# A minibinder against a Haloarcula halobacterial output domain

The target was a halobacterial output domain-containing protein from Haloarcula.

Target sequence: MMDNTTEHTGTVQNSETIKTAIKRVIANLEGCPASKLGTLSHCVNITNLNDIVSSNPTPDEKAQSVLFSYCGYEVVVYCDRTIEVTA

Starting minibinder: MSRRKLRRFVRKVARRSKKLVREELGDGEFKYMKIYKLKSSKHPPYELLIIYELNGKNIELDAYLYLDEDKLTAEIESKDSDGSFSDKFTSPLQ

Predicted structure:
Amino acid sequence: MMDNTTEHTGTVQNSETIKTAIKRVIANLEGCPASKLGTLSHCVNITNLNDIVSSNPTPDEKAQSVLFSYCGYEVVVYCDRTIEVTA
Amino acid sequence: MSRRKLRRFVRKVARRSKKLVREELGDGEFKYMKIYKLKSSKHPPYELLIIYELNGKNIELDAYLYLDEDKLTAEIESKDSDGSFSDKFTSPLQ
């Protein structure tokens, strides 16, 4: 297996929004409060994020994942509510 | 195909798409990408929507990924821009 440095995984909890989950995961990696992070909507369309984790998918047209950059990390959000972060 | 392998190929597509946008339009900022997994054998298995911002405008590209056991072929094309441009490349699986 190749070197697998700097990959981190989180999950969007049922009690939180996708925005909150992404900020929580990134804040933990940065070692700072989530309030110190930049505005997420400047980096990605929030509606796209909400659609990807929606409980009511349309299989033929629903994206499997959304990839974007946030706080210098590569972030991927999957339709199964998984968040993967790569530095 | 695993998520890790797909992510590696998508990174190659992203790098190539950034070069294409830079060469054709200017040094744009990558915003996000949506990845679709298509189930029909009549379509490529994956389709990407790639969004850049340049001079306050969104630049949209489509990419179509064709996967074999040993290679990836990607076709990138402008979706709605001031000009029509495209790129195609093949990479070995890694």

All structures and binding effects described here were computed, and none was measured in an experiment.

## The first strand and the first helix

The first mutant carried F30I, on the binder's first strand, where Phe30 lay against the target's Leu67. It was predicted to bind far worse than the starting design, which remained the incumbent. The mutant could not be placed on the target with any confidence. Isoleucine is also hydrophobic, so the shape and reach of the ring probably mattered, whether for covering Leu67 or for supporting the binder's own fold.

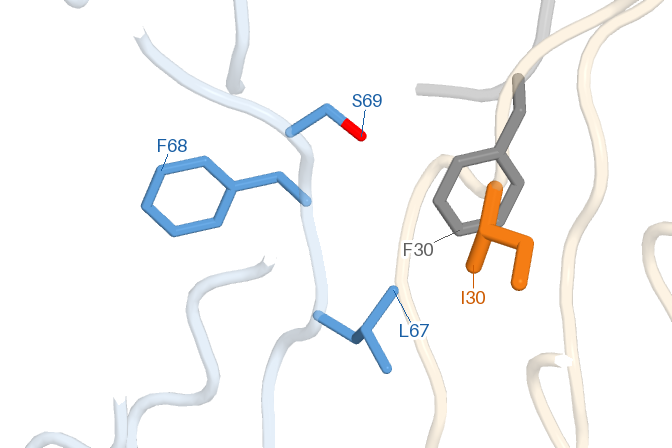
F30I near target Leu67, Phe68 and Ser69, with the old side chain in gray, the new one in orange and the target's residues in blue. Dashes in these pictures mark polar contacts in a single prediction; a bond that most other predictions lack is treated as absent in the text.

R4K altered the binder's first helix, where Arg4 formed a salt bridge with the target's Glu7. Predicted binding was about the same, and the incumbent stayed. Lysine kept the positive charge but found no stable partner, suggesting that this particular bridge contributed little.

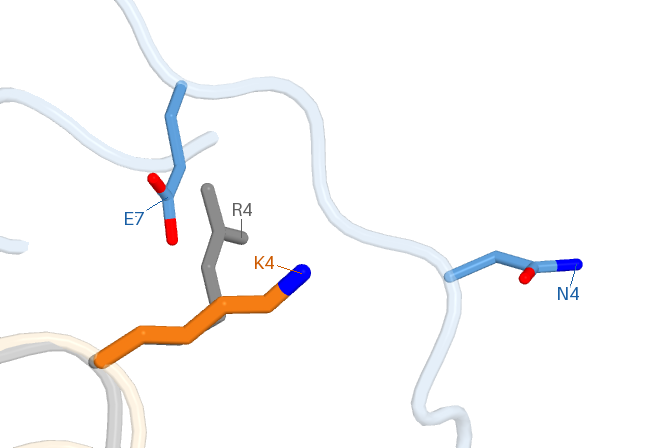
R4K with target Asn4 and Glu7.

Back on the first strand, K34I replaced a lysine that hydrogen-bonded to the target's Asn48 and packed against both that residue and Ala63. This mutant was predicted to bind better and became the incumbent. Ile34 rested on target Asn48 and Val66, without the hydrogen bond. A branched hydrocarbon suits both a strand and a valine neighbor, and it probably spared the cost of partly burying a charge.

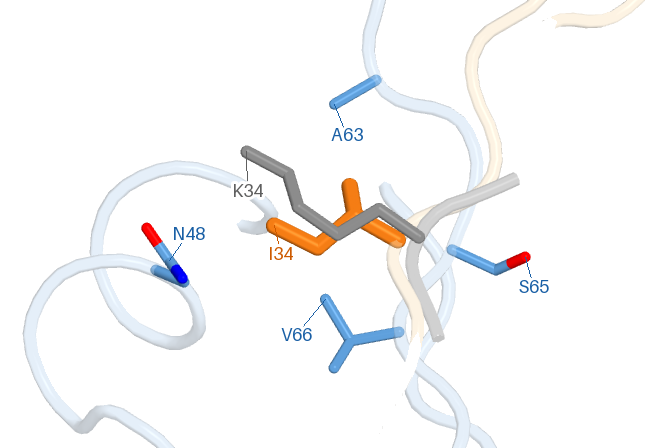
K34I among target Asn48, Ala63, Ser65 and Val66.

The next mutant combined R11Q with F30K. On the binder's helix, Arg11 formed a salt bridge with target Glu74, while the strand's Phe30 covered target Leu67. The pair was predicted to bind worse and was dropped. Gln11 touched Leu67 and hydrogen-bonded to target Glu74 and Thr86, but Lys30 made no lasting contact. The binder also shifted, and its Tyr32 left target Val44 and Asn45. Losing the charge pair, the ring or both could have been responsible.

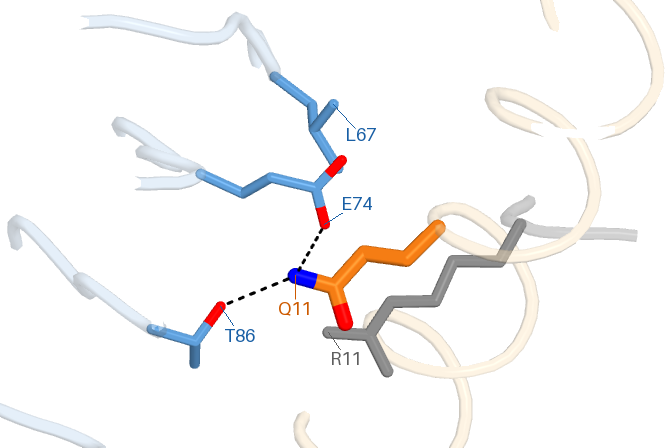
R11Q with target Leu67, Glu74 and Thr86.

## The helix face and the far end of the strand

R3I and V10F both lay in the helix. The binder's Arg3 leaned on target Tyr78 and formed a salt bridge with Asp80, whereas its Val10 only grazed target Leu67. Together they were predicted to bind far worse, leaving the incumbent in place. Neither new side chain held on to the target, and the binder's Arg7 swung from target Glu7 toward Tyr78 and Asp80. It may have been filling the site vacated by Arg3, though the bulk of Phe10 could also have disturbed the helix.

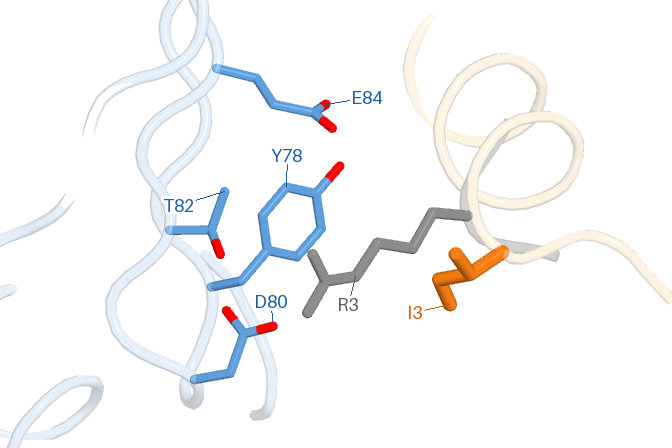
R3I facing target Tyr78, Asp80, Thr82 and Glu84.

Farther along the first strand, Y36L replaced a tyrosine that rested on the target's Lys62 and Ala63. The mutant was predicted to bind about as well as the incumbent and was not kept. Leu36 packed against target Lys62 and Gln64, so an aromatic ring seemed unnecessary here.

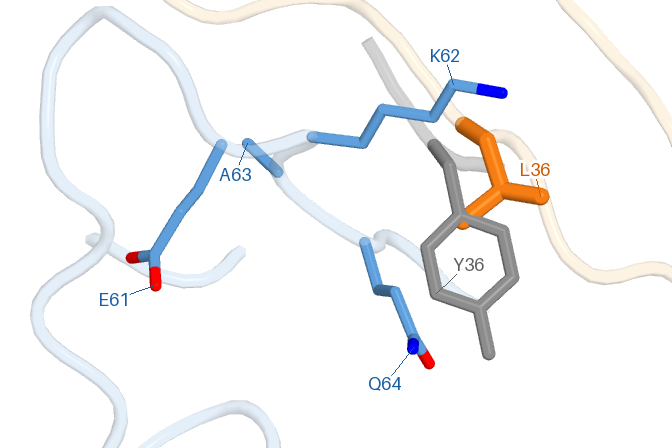
Y36L beside target Glu61, Lys62, Ala63 and Gln64.

R11L came with L38M, changing the binder's arginine opposite target Glu74 and a strand leucine that touched target Glu61. Binding was predicted to be worse, and neither substitution was retained. Leu11 lay against target Leu67 and Glu74, while Met38 contacted target Lys62. Leucine cannot pair with a carboxylate, making the lost salt bridge a plausible cause, although the methionine's share was unknown.

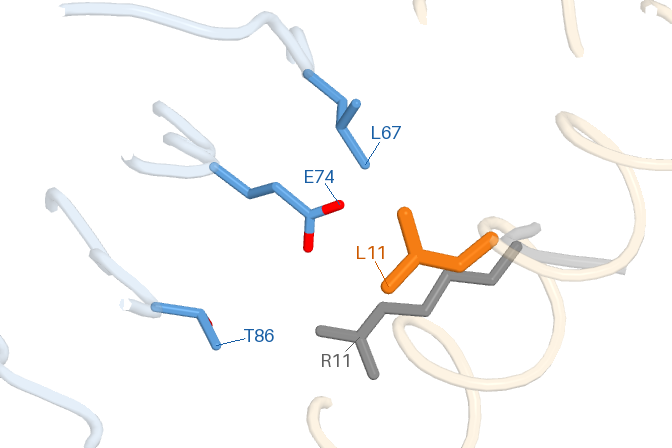
R11L with target Leu67, Glu74 and Thr86.

V10E and M33F involved binder residues near the target's Leu67. Val10 brushed it from the helix, and Met33, on the strand, shared a backbone hydrogen bond with it. The prediction was for far worse binding, so the incumbent stood. Phe33 kept the backbone bond and added packing on Leu67, while Glu10 had no steady partner. The binder moved, however, and its Arg4 and Arg7 both released target Glu7. A new acid near an acidic surface might have caused this, as might a ring too large for the space.

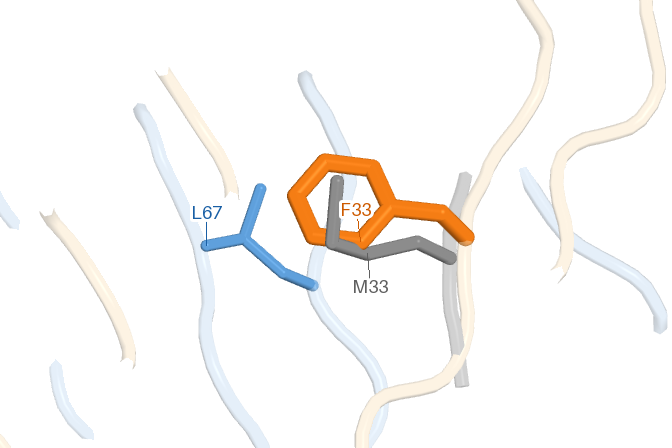
M33F beside target Leu67.

Y36R was paired with E47I. The binder's Tyr36 packed on target Lys62 and Ala63, and its Glu47, on the second strand, sat close to the like charge of target Glu61. Predicted binding hardly changed, and the pair was set aside. Arg36 only skimmed target Ala63 and Gln64, Ile47 made no steady contact, and the binder's Lys39 gained contacts with target Pro59 and Asp60. Either both positions were tolerant, or relief from repulsion offset the lost packing.

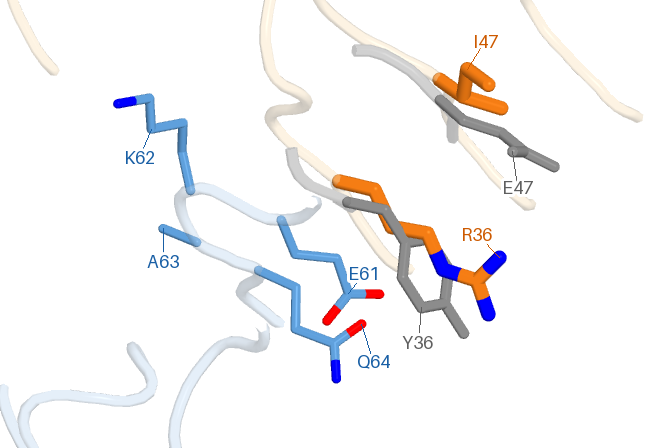
Y36R from the Y36R/E47I mutant, with target Glu61, Lys62, Ala63 and Gln64.

## The middle of the strand and its neighbors

Y32S and Y46N each replaced a binder tyrosine. Tyr32, on the first strand, packed against target Val44, Asn45 and Phe68 and hydrogen-bonded to Asn48, while Tyr46, on the second, scarcely reached target Gln64. This mutant was predicted to bind far worse and was discarded. Ser32 touched only Val44, Asn46 had no steady contact, and the binder's Phe30 came off target Leu67. Serine was probably too small for the site the ring had filled, though Tyr46 may also have supported the fold.

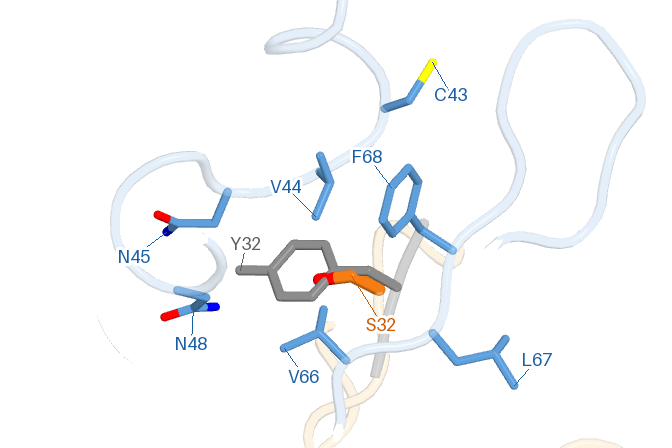
Y32S among target Val44, Asn45, Asn48, Val66 and Phe68.

Another mutant joined Y32R to I34P, replacing the same ring and the binder's isoleucine that lay on target Asn48 and Val66. It was predicted to bind far worse than the incumbent, which was kept. No reliable bound arrangement emerged. Proline lacks a backbone NH and tends to disrupt strands, and arginine brought charge to a partly nonpolar site, so either might have been enough.

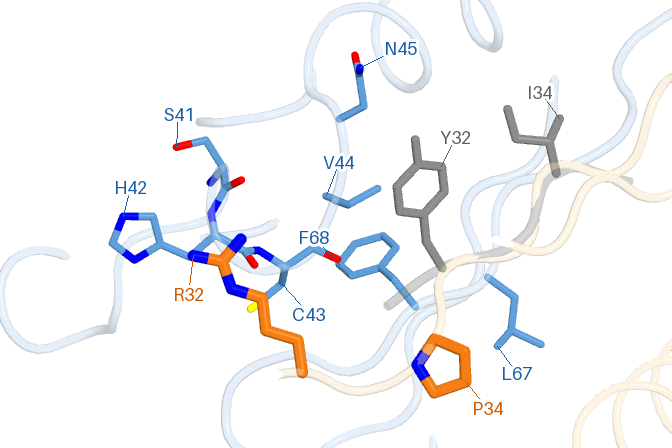
The Y32R/I34P mutant laid onto the incumbent's pose, near target His42, Val44, Asn45, Leu67 and Phe68.

M33V and E47R changed the binder's methionine, whose backbone bonded to target Leu67, and its glutamate near target Glu61. The combination was predicted to bind better, and it took over as the incumbent, with Ile34 still in place. Val33 preserved the backbone bond, Arg47 formed a salt bridge with Glu61, and the binder's Lys39 settled against target Asp60 and Glu61. Turning repulsion into attraction was a likely benefit, and valine favors strands, but neither substitution was tested alone.

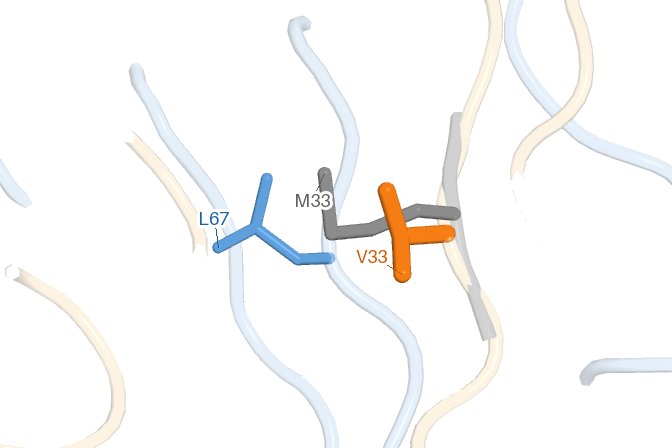
M33V beside target Leu67.

R11Y was tried with K31R. The binder's Arg11 paired with target Glu74, and its Lys31, on the first strand, hydrogen-bonded to the backbone of target His42. With binding predicted to be worse, this mutant was passed over. Tyr11 packed on target Leu67 and Glu74, Arg31 bonded to the backbone of target Ser41, and the binder's Phe30 lost touch with Leu67. An uncharged residue at position 11 had again accompanied a predicted loss, though again alongside another substitution.

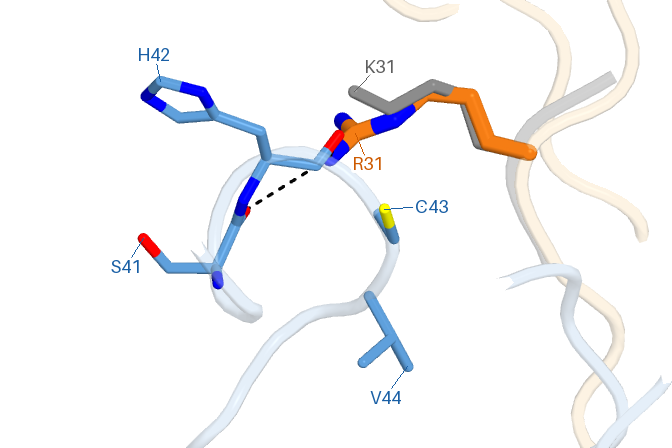
K31R near target Ser41, His42, Cys43 and Val44.

## The helix arginines, the loop and the strand

R7M replaced a well-connected helix residue of the binder. Arg7 formed salt bridges with target Glu7 and Glu84, packed on Val76 and hydrogen-bonded to Tyr78. The mutant was predicted to bind much as the incumbent did and was not adopted. Met7 lay on target Leu67 and Val76, and the binder's Val33 also packed on Leu67. New nonpolar contact may have compensated, or the bridges may have been worth little, as is common for pairs exposed to water.

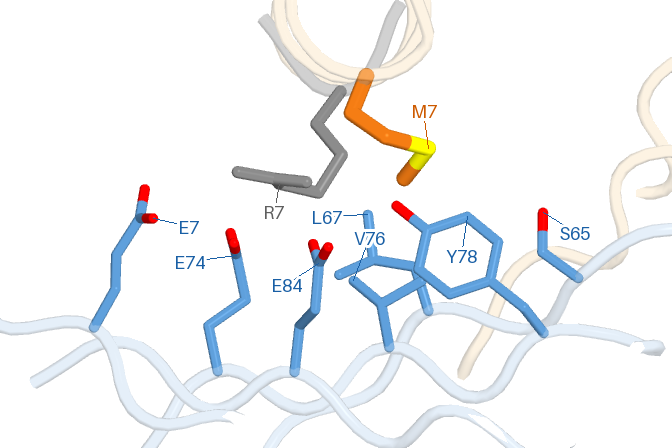
R7M with target Glu7, Leu67, Val76, Tyr78 and Glu84.

K39N lay in the loop after the binder's first strand. Lys39 packed against target Pro57, Asp60 and Glu61 and hydrogen-bonded to the backbone at Thr58 and Asp60. Predicted binding was essentially unchanged, as was the incumbent. Asn39 kept those bonds, still touched Asp60 and added a bond to the backbone of target Pro59. Hydrogen bonding to this loop therefore seemed to need neither a long side chain nor a charge.

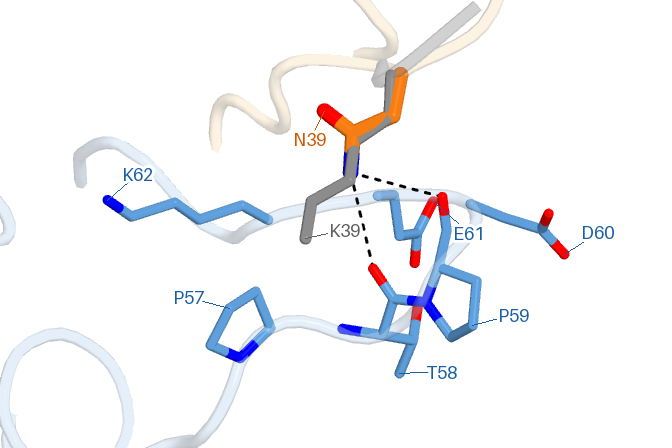
K39N along the target stretch from Pro57 to Lys62.

R7T put a short side chain in place of the binder's arginine that reached target Glu7, Val76, Tyr78 and Glu84. It was predicted to bind about equally well and was not carried forward. Thr7 retained only a hydrogen bond to Tyr78, while the binder's Val33 and Lys37 gained packing on target Leu67 and Gln64, respectively. Since both threonine and methionine were tolerated, the salt bridges at this position appeared dispensable.

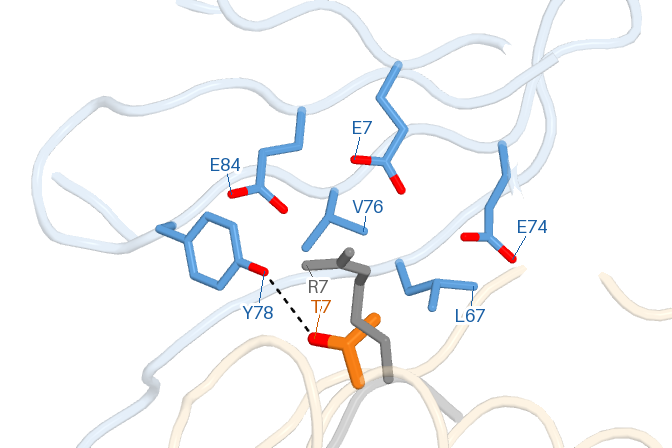
R7T with target Glu7, Val76, Tyr78 and Glu84.

R15E and Y32Q formed the next pair. On the binder's helix, Arg15 had no regular target partner, whereas its strand residue Tyr32 touched target Val44, Asn45, Val66 and Phe68 and hydrogen-bonded to Asn48. The mutant was predicted to bind worse, and the incumbent held. Glu15 stayed clear of the target. Gln32 packed on Val44 and Val66 and bonded to the backbone of Asn45, but missed Phe68 and Asn48. Farther along, the binder's Lys37 and Lys39 lost backbone bonds to the target. The missing ring was a likely cause, although extra negative charge facing an acidic target could have contributed.

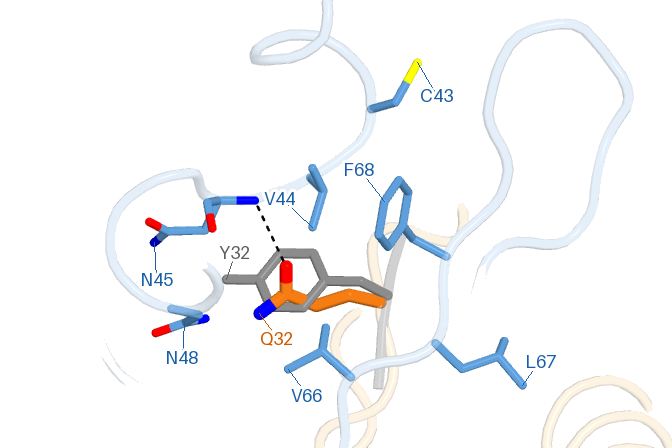
Y32Q among target Val44, Asn45, Asn48, Val66 and Phe68.

R15L changed only that unpartnered binder arginine. The prediction showed no real difference in binding, so the incumbent was retained. Leu15 made no steady target contact either. This suggested that losing Arg15 had not in itself harmed the preceding mutant, though it left the effect of a glutamate there unresolved.

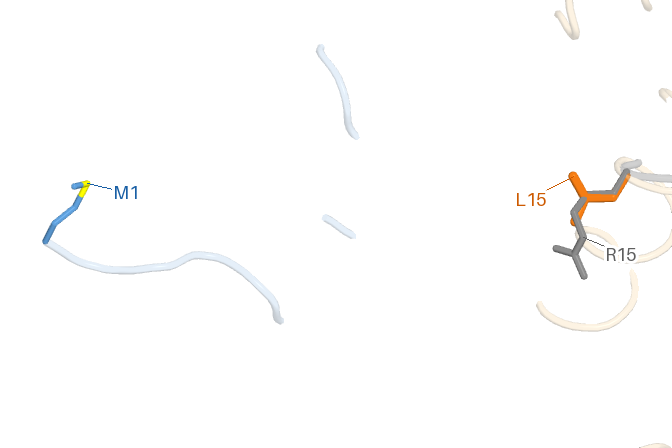
R15L with target Met1.

R3F replaced the binder's helix arginine that rested on target Tyr78 and paired with Asp80. Worse binding was predicted, and the substitution was rejected. Phe3 still packed on Tyr78 but could not form the salt bridge. This single substitution implied that the charge pair mattered, in keeping with the earlier mutant containing R3I.

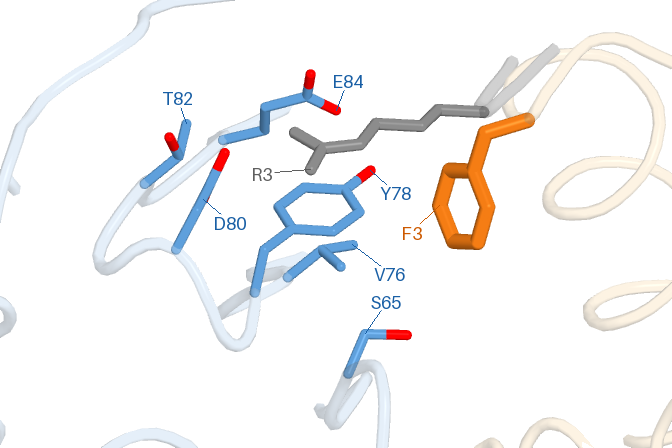
R3F facing target Val76, Tyr78, Asp80, Thr82 and Glu84.

## The interface as a whole

The best design carried K34I, M33V and E47R. It was predicted to bind far better than the starting design, with a confidently modelled interface.

Final sequence: MSRRKLRRFVRKVARRSKKLVREELGDGEFKYVIIYKLKSSKHPPYRLLIIYELNGKNIELDAYLYLDEDKLTAEIESKDSDGSFSDKFTSPLQ

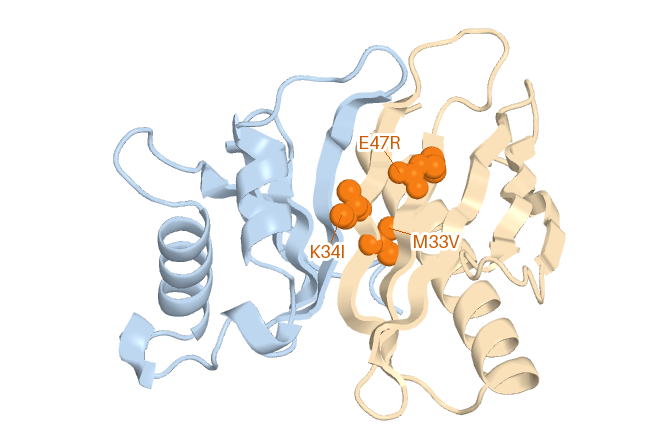
The final complex, with the target in pale blue, the binder in pale orange and the side chains that differ from the start as orange spheres.

The predictions favored a binder whose first strand paired, backbone to backbone, with the target strand running from Lys62 to Leu67. On that binder strand they favored Phe30 over target Leu67, Tyr32 across target Val44, Val66 and Phe68, and a branched hydrophobic residue at position 34 against target Asn48 and Val66. The evidence for Phe30 and Ile34 came from single substitutions, while that for Tyr32 came only from pairs.

Positive charge was favored at particular places: the binder's Arg3 opposite target Asp80 and, less certainly, its Arg11 opposite target Glu74. Binder Arg47, facing target Glu61, was favored in combination with Val33. Binder positions 4, 7, 15, 36 and 39 tolerated the replacements tried, apart from the unresolved Glu15, so an abundance of contacts did not always mark an important side chain.

The predictions argued against giving up the binder's rings at 30 and 32 or making positions 3 and 11 uncharged. More tentatively, they argued against proline within the pairing strand and against a bulky or acidic residue at binder position 10.